Engineer: What is the target?

Analyst: It is SKA complex subunit 1 from the fish group Clupeocephala, possibly just one domain of the protein. The binder is an antibody Fv.

Engineer: The target sequence is: MRQARTVWTVSRPLGTSKSPAGTSSRRWFITTREFEGIPQYMKGRVSYEQLNAAVSSMNAAATAKYKIFHQPVKGLSNHARKLHQRFKDQETKETKGQFFVVEEDIREFTQMKVDKRFQGILTMLRHCQRLRELRGGGLTRYLFL

The starting antibody is: VH: QVQLVQSGAEVKKPGESVKVSCKASGYTFTAYYLHWVRQAPGQGLEWMGWIFVATGDTQYNEKFKGRVTITADKSTSTAYMELSSLRSEDTAVYYCARYGIPRDYWGQGTTVTVSS VL: DIQMTQSPSSLSASVGDRVTITCKASQNVGRHVAWYQQKPGKAPKLLISSASILGSGVPSRFSGSGSGTDFTLTISSLQPEDFATYFCQQLNISPLTFGQGTKVEIK

Modelled complex:
Amino acid sequence: MRQARTVWTVSRPLGTSKSPAGTSSRRWFITTREFEGIPQYMKGRVSYEQLNAAVSSMNAAATAKYKIFHQPVKGLSNHARKLHQRFKDQETKETKGQFFVVEEDIREFTQMKVDKRFQGILTMLRHCQRLRELRGGGLTRYLFL
Amino acid sequence: QVQLVQSGAEVKKPGESVKVSCKASGYTFTAYYLHWVRQAPGQGLEWMGWIFVATGDTQYNEKFKGRVTITADKSTSTAYMELSSLRSEDTAVYYCARYGIPRDYWGQGTTVTVSS
Amino acid sequence: DIQMTQSPSSLSASVGDRVTITCKASQNVGRHVAWYQQKPGKAPKLLISSASILGSGVPSRFSGSGSGTDFTLTISSLQPEDFATYFCQQLNISPLTFGQGTKVEIK
């Protein structure tokens, strides 16, 4: 059975904690208490709002990826078919039953720059236990927790 | 498996410099802060500074300002701490550490002895 | 610099005892306090982060509490392997200072 963790909560609009799945949408946003628990040197100039905007973007990337990946191939455009093949090729034994993105997915599905500021944001998301990294075959996978 | 492996023990004279290496493996080197901490014989722990490898940003304990330089080489996944103008009170075990949740990781320590 | 003052400097206790170590910051550090265990000849090991979050693989007999300036590490039932020196560290304001340490000796 696939875990119902972040993917279905990722499809929710930002701040809809009282929706039919309201309790689950709160699992992926960073709370103010969690943000206060991030050491100041990790935060730098990143605000609570900016960190949660990044959470929303990461969620959007995963949602878009798995919307394509879970469709039958015959219904996909040429571009989506290429993406589907890449998603399949990037699966590993360790990723079975898990939702993850790679840097290419973030570039494909979001406006976020994959740059040095992005690395700082990933550090904070790992600190808050929203993501775990898996490395293999020269690729880093960011698992949604 | 995450590992931090440090360079070997050093014996130095006052006024010289030492450069300790810390080779990282088992994780994405650029994605983490790496700290340097020292411990003089029979004493407590003293924070020296950190580097965020992705950006090269550093922060140093003001006590060491002007004498400590922390760098990283992304191509070899190796961080360095250089301490210049050594004094006898710089005799200590020097550690690199990746602070974080769910757990921290520390190098094995590098003994630096400063004696005339 | 923020000073982190630990109490006591050392203590002796029996297996099974409840041990409490305190750490007082000279300024408000929020919840940005970590606790470490160090055994002779070894690197420190994280026990508690963000004042109260237990590190991975750390036994549940360890707990932390506090915010602001007053922080506590508690060992609910001391075990023979808990003989060590314990340090707090604040992670709020550079320099990221450690407390002076508390040596715990098992009777």
């Amino acid at each position: 059975m696939r875990q119902a963790r972040t993917v279905w909560t990722v499809s929710r609009p930002l701040g809809t904690s009282k929706s039919p799945a309201g309790t689950s949408s709160r699992r992926w946003f960073i709370t103010t208490r969690e943000f206060e628990g991030i050491p100041q040197y990790m935060k730098g100039r990143v605000s609570y709002e900016q960190l949660n905007a990044a959470v929303s973007s990461m969620n959007a990337a995963a949602t878009a990826k798995y919307k394509i990946f879970h469709q039958p191939v015959k219904g996909l455009s040429n571009h989506a078919r290429k993406l589907h093949q890449r998603f399949k090729d990037q699966e590993t034994k360790e990723t079975k039953g898990q939702f993850f993105v790679v840097e290419e997915d973030i570039r494909e599905f979001t406006q976020m720059k994959v740059d040095k500021r992005f690395q700082g944001i990933l550090t904070m998301l790992r600190h808050c236990q929203r993501l775990r990294e898996l490395r293999g075959g020269g690729l880093t996978r960011y698992l949604f927790l | 498996q995450v590992q931090l492996v440090q360079s070997g023990a050093e014996v130095k004279k006052p006024g010289e410099s030492v450069k300790v290496s810390c080779k990282a493996s088992g994780y994405t080197f650029t994605a983490y802060y790496l700290h340097w901490v020292r411990q003089a014989p029979g004493q407590g722990l003293e924070w020296m500074g950190w580097i965020f490898v992705a950006t090269g940003d550093t922060q140093y304990n003001e006590k060491f300002k002007g004498r400590v330089t922390i760098t990283a080489d992304k191509s070899t996944s190796t961080a360095y701490m250089e301490l210049s103008s050594l004094r006898s009170e710089d005799t200590a075990v020097y550690y690199c550490a990746r602070y974080g949740i769910p757990r921290d990781y520390w190098g094995q320590g590098t003994t630096v002895t400063v004696s005339s | 610099d923020i000073q982190m003052t630990q109490s006591p400097s050392s203590l002796s206790a029996s297996v099974g005892d409840r041990v409490t170590i305190t750490c007082k910051a000279s300024q408000n550090v929020g919840r940005h306090v970590a606790w470490y265990q160090q055994k002779p000849g070894k690197a420190p090991k994280l026990l508690i982060s963000s004042a109260s979050i237990l590190g991975s693989g750390v036994p549940s007999r360890f707990s932390g509490s506090g915010s602001g300036t007053d922080f506590t590490l508690t060992i609910s039932s001391l075990q023979p392997e808990d003989f060590a020196t314990y340090f707090c560290q604040q992670l709020n304001i550079s320099p990221l200072t450690f407390g002076q340490g508390t040596k715990v000796e098992i009777k």

Where is the site?

Analyst: It spans a helical stretch and loop at G37 to M42, a helix from K116 to H127, the loop residue Q129, and strands carrying E133, R135, T140 and Y142. Numbering is sequential along each chain, and residues without a heavy-chain or light-chain label belong to the target. Every structure and effect here comes from a computed prediction of the interface, and none is measured.

Engineer: What does the first round, heavy-chain F52D, do?

Analyst: It is disfavored by the calculation. The phenylalanine in CDR-H2 rests against Q119 and G120, where glycine probably leaves room for a flat ring. Aspartate trades that ring for a small charged group, but the variant cannot be placed reliably, so its contacts are unknown.

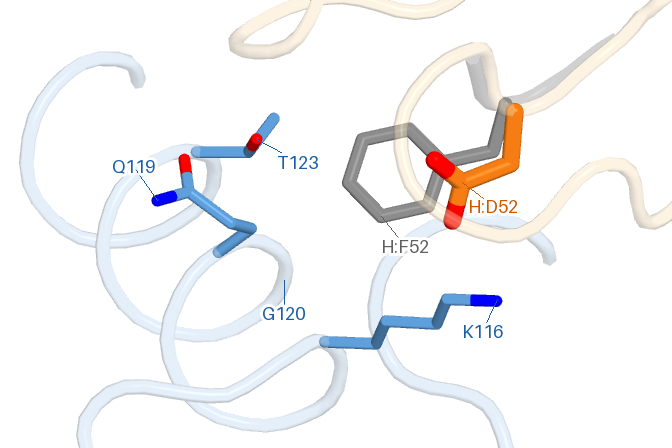
Heavy-chain F52D is laid onto the earlier pose near K116, Q119, G120 and T123, with the old side chain gray, the new one orange and target residues blue. In every panel, a dashed line is a polar contact in that particular model; the text goes by what most predictions agree on, which may be fewer bonds.

Engineer: And heavy-chain A31N?

Analyst: Predicted binding is stronger. In CDR-H1, alanine hydrogen bonds to T123 and R126 through its backbone. Asparagine keeps those bonds and adds others to E133 and Y142, while heavy-chain Y32 gains packing on E133. The amide seems to reach polar partners that a methyl cannot use. This becomes the parent sequence, the best design so far, against which the next substitution is judged.

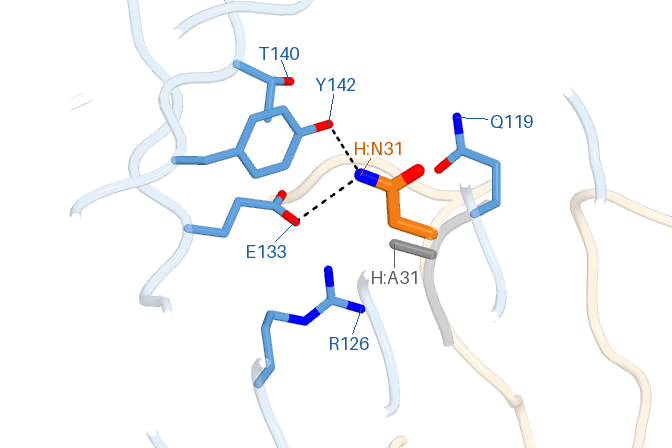
Heavy-chain A31N is shown with R126, E133 and Y142.

Engineer: What about light-chain H32N?

Analyst: It is predicted to bind far better, and it joins the parent sequence. The histidine in CDR-L1 bonds to the E36 backbone and lies against G37, I38 and P39, whereas asparagine only grazes that stretch. Meanwhile light-chain S50 gains packing on G37 and a hydrogen bond to H127, and light-chain R31 packs against R33. The benefit may come from letting neighbors settle, since the asparagine's own contacts do not explain it.

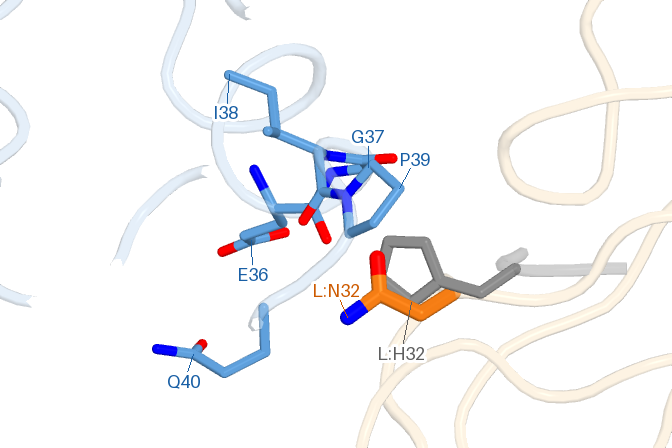
Light-chain H32N is shown beside E36, G37, I38, P39 and Q40.

Engineer: How does heavy-chain T28Y fare?

Analyst: It is predicted to destabilize the complex. This CDR-H1 threonine hydrogen bonds to E133 and T140, and tyrosine gives that up to lean on R135. Heavy-chain N31 also loses its bond to Y142, and heavy-chain Y32 its hold on E133. A short hydroxyl side chain apparently fits these strands better than a long aromatic one.

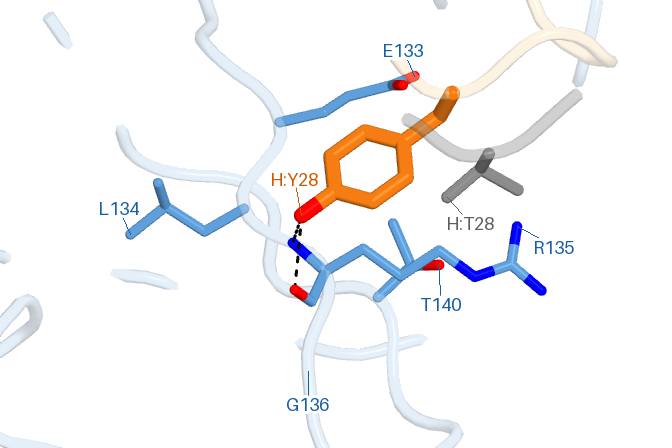
Heavy-chain T28Y is shown with E133, R135 and T140.

Engineer: What happens with light-chain L91R?

Analyst: The calculation favors it, so it is carried forward. The leucine in CDR-L3 packs on P39 and Y41 and makes a backbone bond with Q40. Arginine hardly meets the target, but light-chain N92 takes over the Q40 bond, and light-chain N32 now bonds to the G37 backbone and packs on P39. Light-chain R31 is no longer close to the like-charged R33. These shifts seem to outweigh the loss of the heavy-chain H35 bond to Y41 and of heavy-chain Y99 packing on M42.

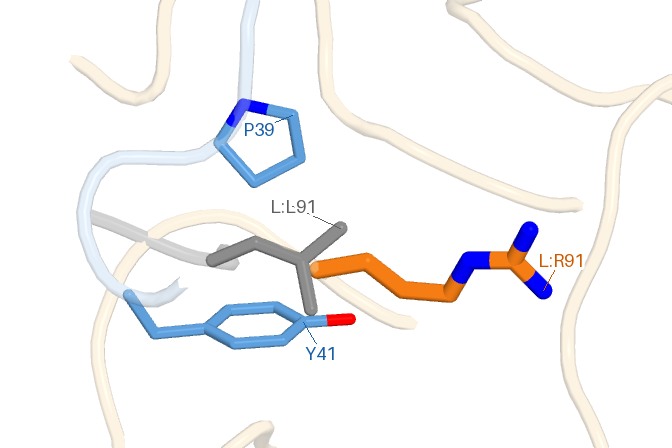
Light-chain L91R is shown with P39 and Y41.

Engineer: And light-chain I53Y?

Analyst: Predicted binding is about the same, so the parent sequence stays. Isoleucine in CDR-L2 only brushes Q129, while tyrosine packs against it and forms a hydrogen bond. The added contact brings no clear gain, perhaps because water serves that glutamine equally well.

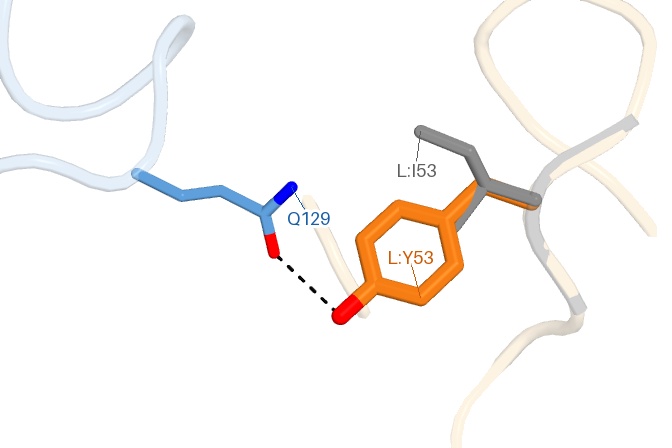
Light-chain I53Y is shown with Q129.

Engineer: What does light-chain G30K do?

Analyst: The calculation is essentially indifferent, and the glycine stays. This CDR-L1 position has no lasting contact with the target, and lysine only skims E36. The opposite charges form no steady salt bridge, which may be why little changes.

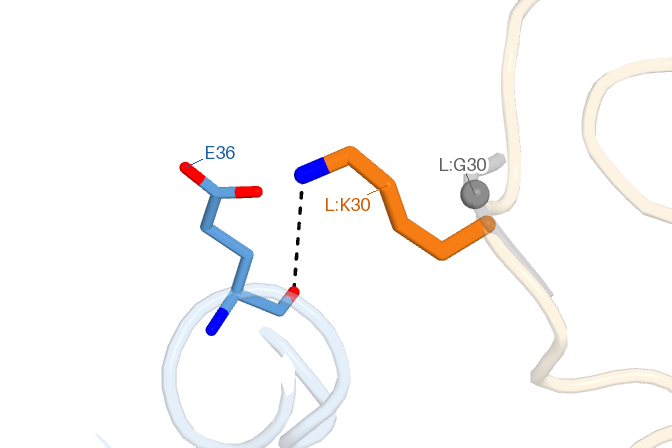
Light-chain G30K is shown with E36.

Engineer: How about heavy-chain Y32E?

Analyst: It is predicted to bind worse. The CDR-H1 tyrosine packs on R126 and E133 and hydrogen bonds to E133. Glutamate makes a salt bridge with R126 instead. That evidently does not repay the lost ring contacts, and a negative charge near E133 may add a cost.

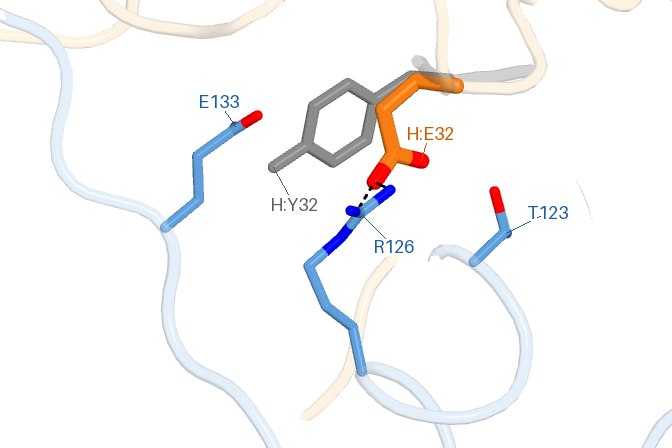
Heavy-chain Y32E is shown with T123, R126 and E133.

Engineer: And heavy-chain I101G?

Analyst: Predicted binding is weaker. Isoleucine in CDR-H3 packs on H127 and Q129, and glycine keeps no stable contact. Heavy-chain Y32 also lets go of E133, and heavy-chain T28 loses a bond to R135. The hydrophobic side chain may therefore help steady CDR-H1 on the target as well.

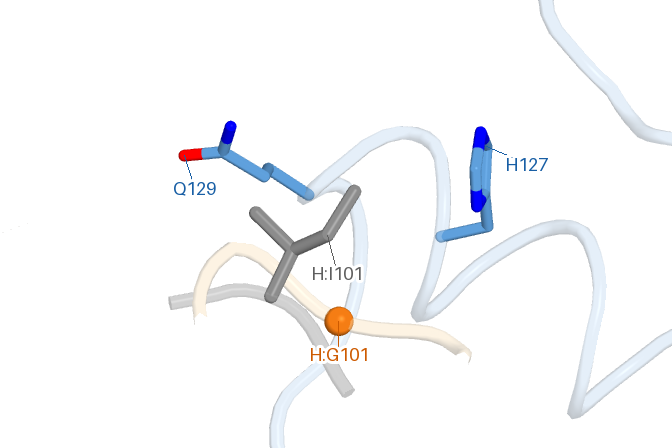
Heavy-chain I101G is shown with H127 and Q129.

Engineer: What is the result for light-chain L96A?

Analyst: It is disfavored by the calculation. The CDR-L3 leucine sits against Y41, which alanine seems too short to reach. Light-chain N32 loses its G37 bond, light-chain I93 comes off Q40, and light-chain R31 is again near R33. Heavy-chain H35 regains its bond to Y41, but that appears not to compensate.

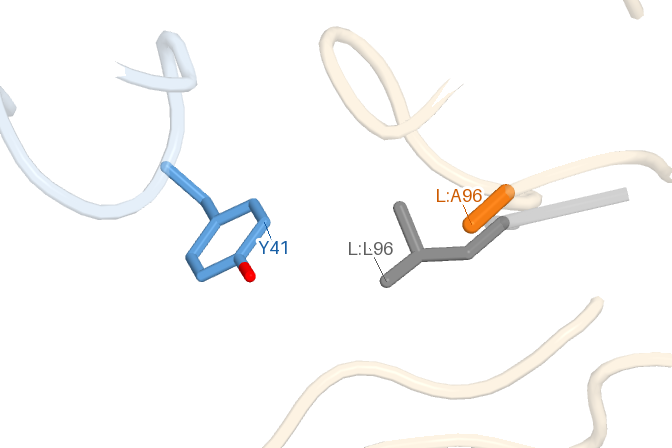
Light-chain L96A is shown with Y41.

Engineer: What about light-chain N32I?

Analyst: It is predicted to destabilize the complex greatly. Isoleucine packs on G37 and P39, but its side chain cannot make asparagine's hydrogen bond to the G37 backbone. Light-chain I93 loses its packing on Q40, and heavy-chain T28 and Y32 lose contacts too. A branched, nonpolar group probably suits this stretch of target backbone poorly.

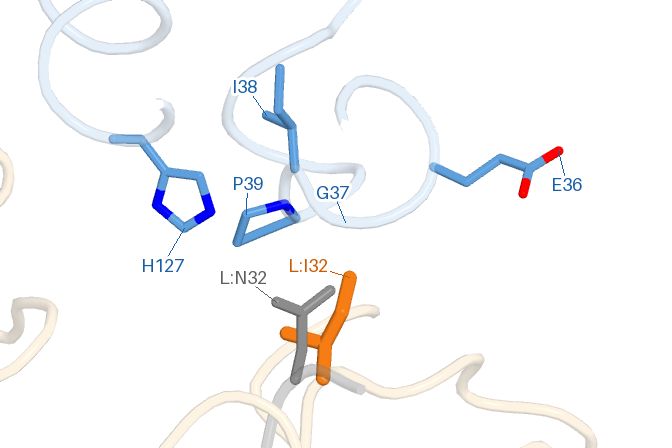
Light-chain N32I is shown with G37, P39 and nearby target residues.

Engineer: How does heavy-chain Y33Q do?

Analyst: Predicted binding is much weaker. This CDR-H1 tyrosine bonds to the Y41 backbone and packs on Y41, M42 and T123, bridging both helical parts of the site. Glutamine retains only a glancing contact with T123, and heavy-chain N31 loses its backbone bond to that residue. Polarity without the ring does not seem to be enough.

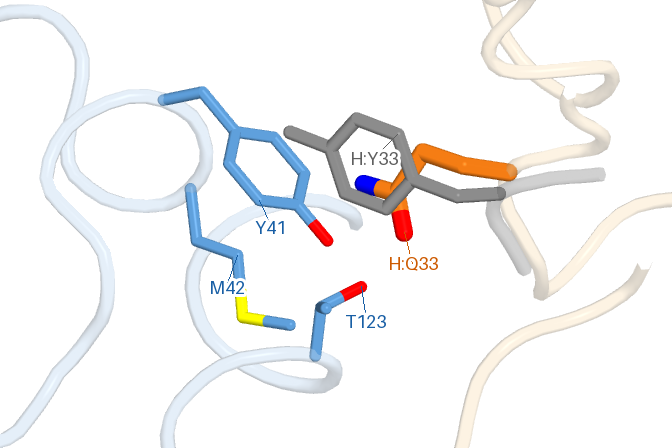
Heavy-chain Y33Q is shown with Y41, M42 and T123.

Engineer: And heavy-chain Y33W?

Analyst: That is predicted to bind worse. Tryptophan keeps the packing on Y41, M42 and T123 but lacks the bond to the Y41 backbone. Heavy-chain H35 gains a bond to Y41, while heavy-chain T28 loses the one to R135. The drop is smaller than with glutamine, suggesting that both the ring and the hydroxyl of tyrosine contribute.

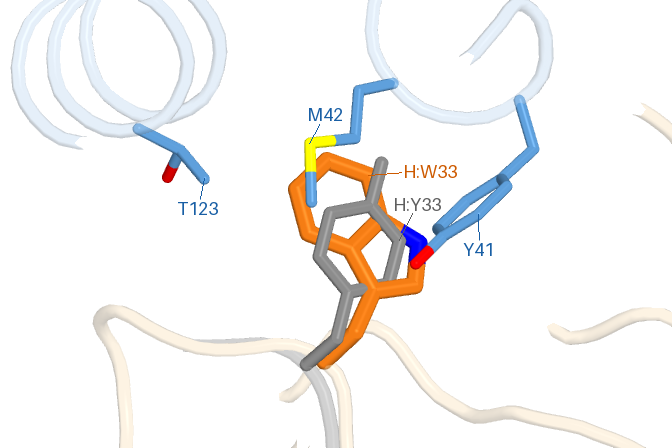
Heavy-chain Y33W is shown with Y41, M42 and T123.

Engineer: What does heavy-chain A54I do?

Analyst: The calculation disfavors it. Alanine and isoleucine both pack on Q119 from CDR-H2, so the added bulk finds no new partner. Heavy-chain T28 loses its R135 bond and light-chain R31 comes near R33. The antibody may shift a little, but the local contacts do not explain the result.

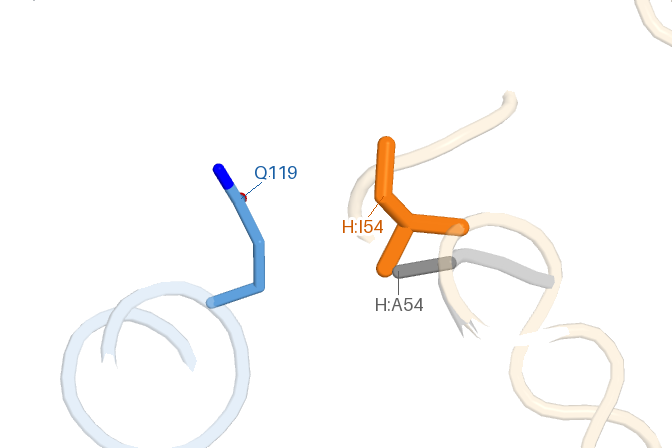
Heavy-chain A54I is shown with Q119.

Engineer: What about light-chain N32F?

Analyst: Predicted binding is weaker. Phenylalanine covers G37, I38 and P39 but gives up the bond to the G37 backbone. CDR-H1 also rearranges: heavy-chain T30 gains a bond to R135, while heavy-chain T28 and N31 lose bonds to R135, T140 and T123. The larger phenylalanine costs less than isoleucine, so size alone cannot explain the preference for asparagine.

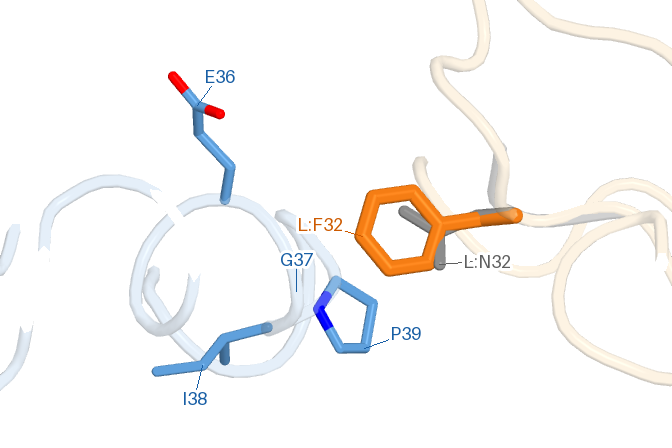
Light-chain N32F is shown with E36, G37, I38 and P39, with the old binder laid onto the new pose.

Engineer: How does heavy-chain Y33M fare?

Analyst: It is predicted to destabilize the complex. Methionine still packs on Y41 but loses M42, T123 and the hydrogen bond, and heavy-chain N31 again loses its T123 bond. Keeping some nonpolar contact may be why it suffers less than glutamine.

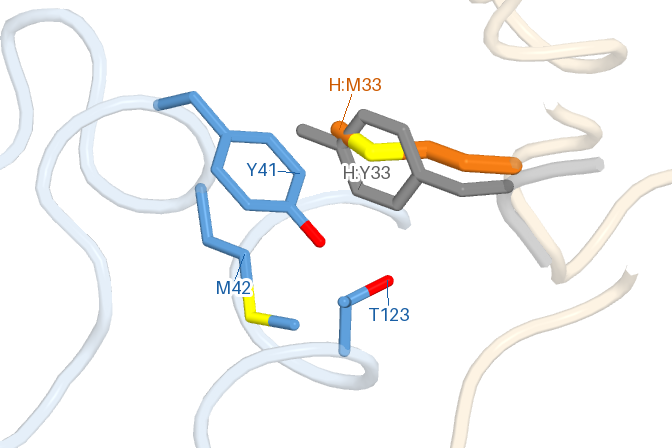
Heavy-chain Y33M is shown with Y41, M42 and T123.

Engineer: And light-chain L96N?

Analyst: It is predicted to bind far worse. Asparagine scarcely reaches Y41, where leucine packs. The bonds from light-chain N32 to G37 and from heavy-chain T28 to R135 disappear, and light-chain R31 nears R33. It does worse than alanine, which suggests that polarity here adds a penalty beyond the lost packing.

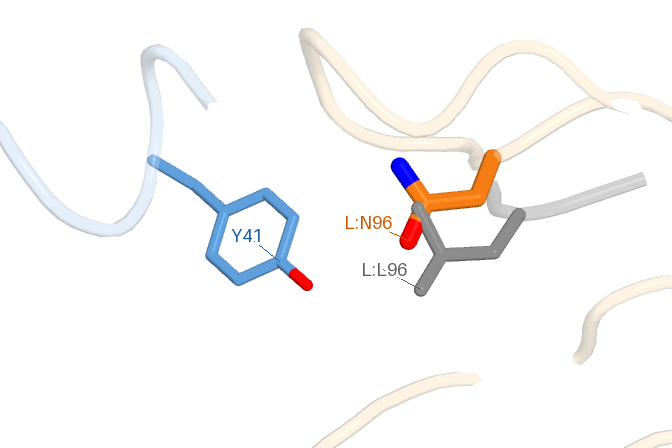
Light-chain L96N is shown with Y41.

Engineer: Which design is best overall?

Analyst: The one carrying heavy-chain A31N and light-chain H32N+L91R. It is predicted to bind far better than the start, and its interface is modelled with confidence.

Its sequence is: VH: QVQLVQSGAEVKKPGESVKVSCKASGYTFTNYYLHWVRQAPGQGLEWMGWIFVATGDTQYNEKFKGRVTITADKSTSTAYMELSSLRSEDTAVYYCARYGIPRDYWGQGTTVTVSS VL: DIQMTQSPSSLSASVGDRVTITCKASQNVGRNVAWYQQKPGKAPKLLISSASILGSGVPSRFSGSGSGTDFTLTISSLQPEDFATYFCQQRNISPLTFGQGTKVEIK

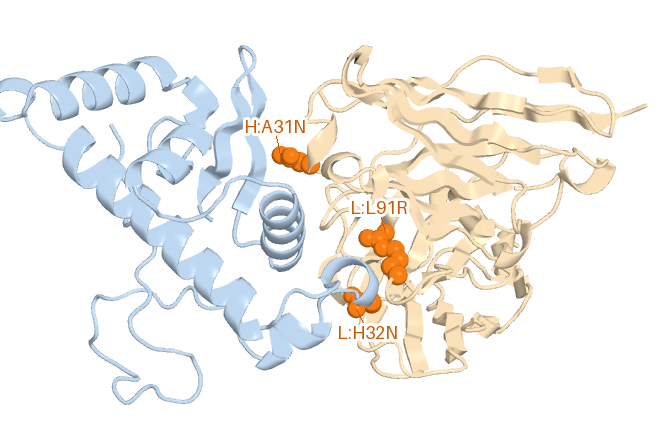
The whole final complex shows the target in pale blue, the binder in pale orange and the side chains that differ from the start as orange spheres.

Engineer: So what does this target want from a binder?

Analyst: The predictions favor aromatic and nonpolar side chains around Y41, especially tyrosine at heavy-chain 33 and leucine at light-chain 96, with heavy-chain H35 and W50 alongside. Along the K116 to H127 helix, they favor a ring at heavy-chain 52, a small residue at heavy-chain 54 and a hydrophobic one at heavy-chain 101. Near R126, E133 and the strands, they favor the hydrogen bonding of heavy-chain T28, N31 and Y32.

Beside G37 to Q40, they favor a small amide at light-chain 32 and arginine over leucine at light-chain 91, apparently letting the light chain bond to the target's backbone. Added contacts at light-chain 30 and 53 bring no clear predicted gain. The substitutions to avoid, by these predictions, are those that trade interface rings for charges, add bulk at heavy-chain 28 or 54, put nonpolar groups at light-chain 32, or replace the packing on Y41 with polar amides.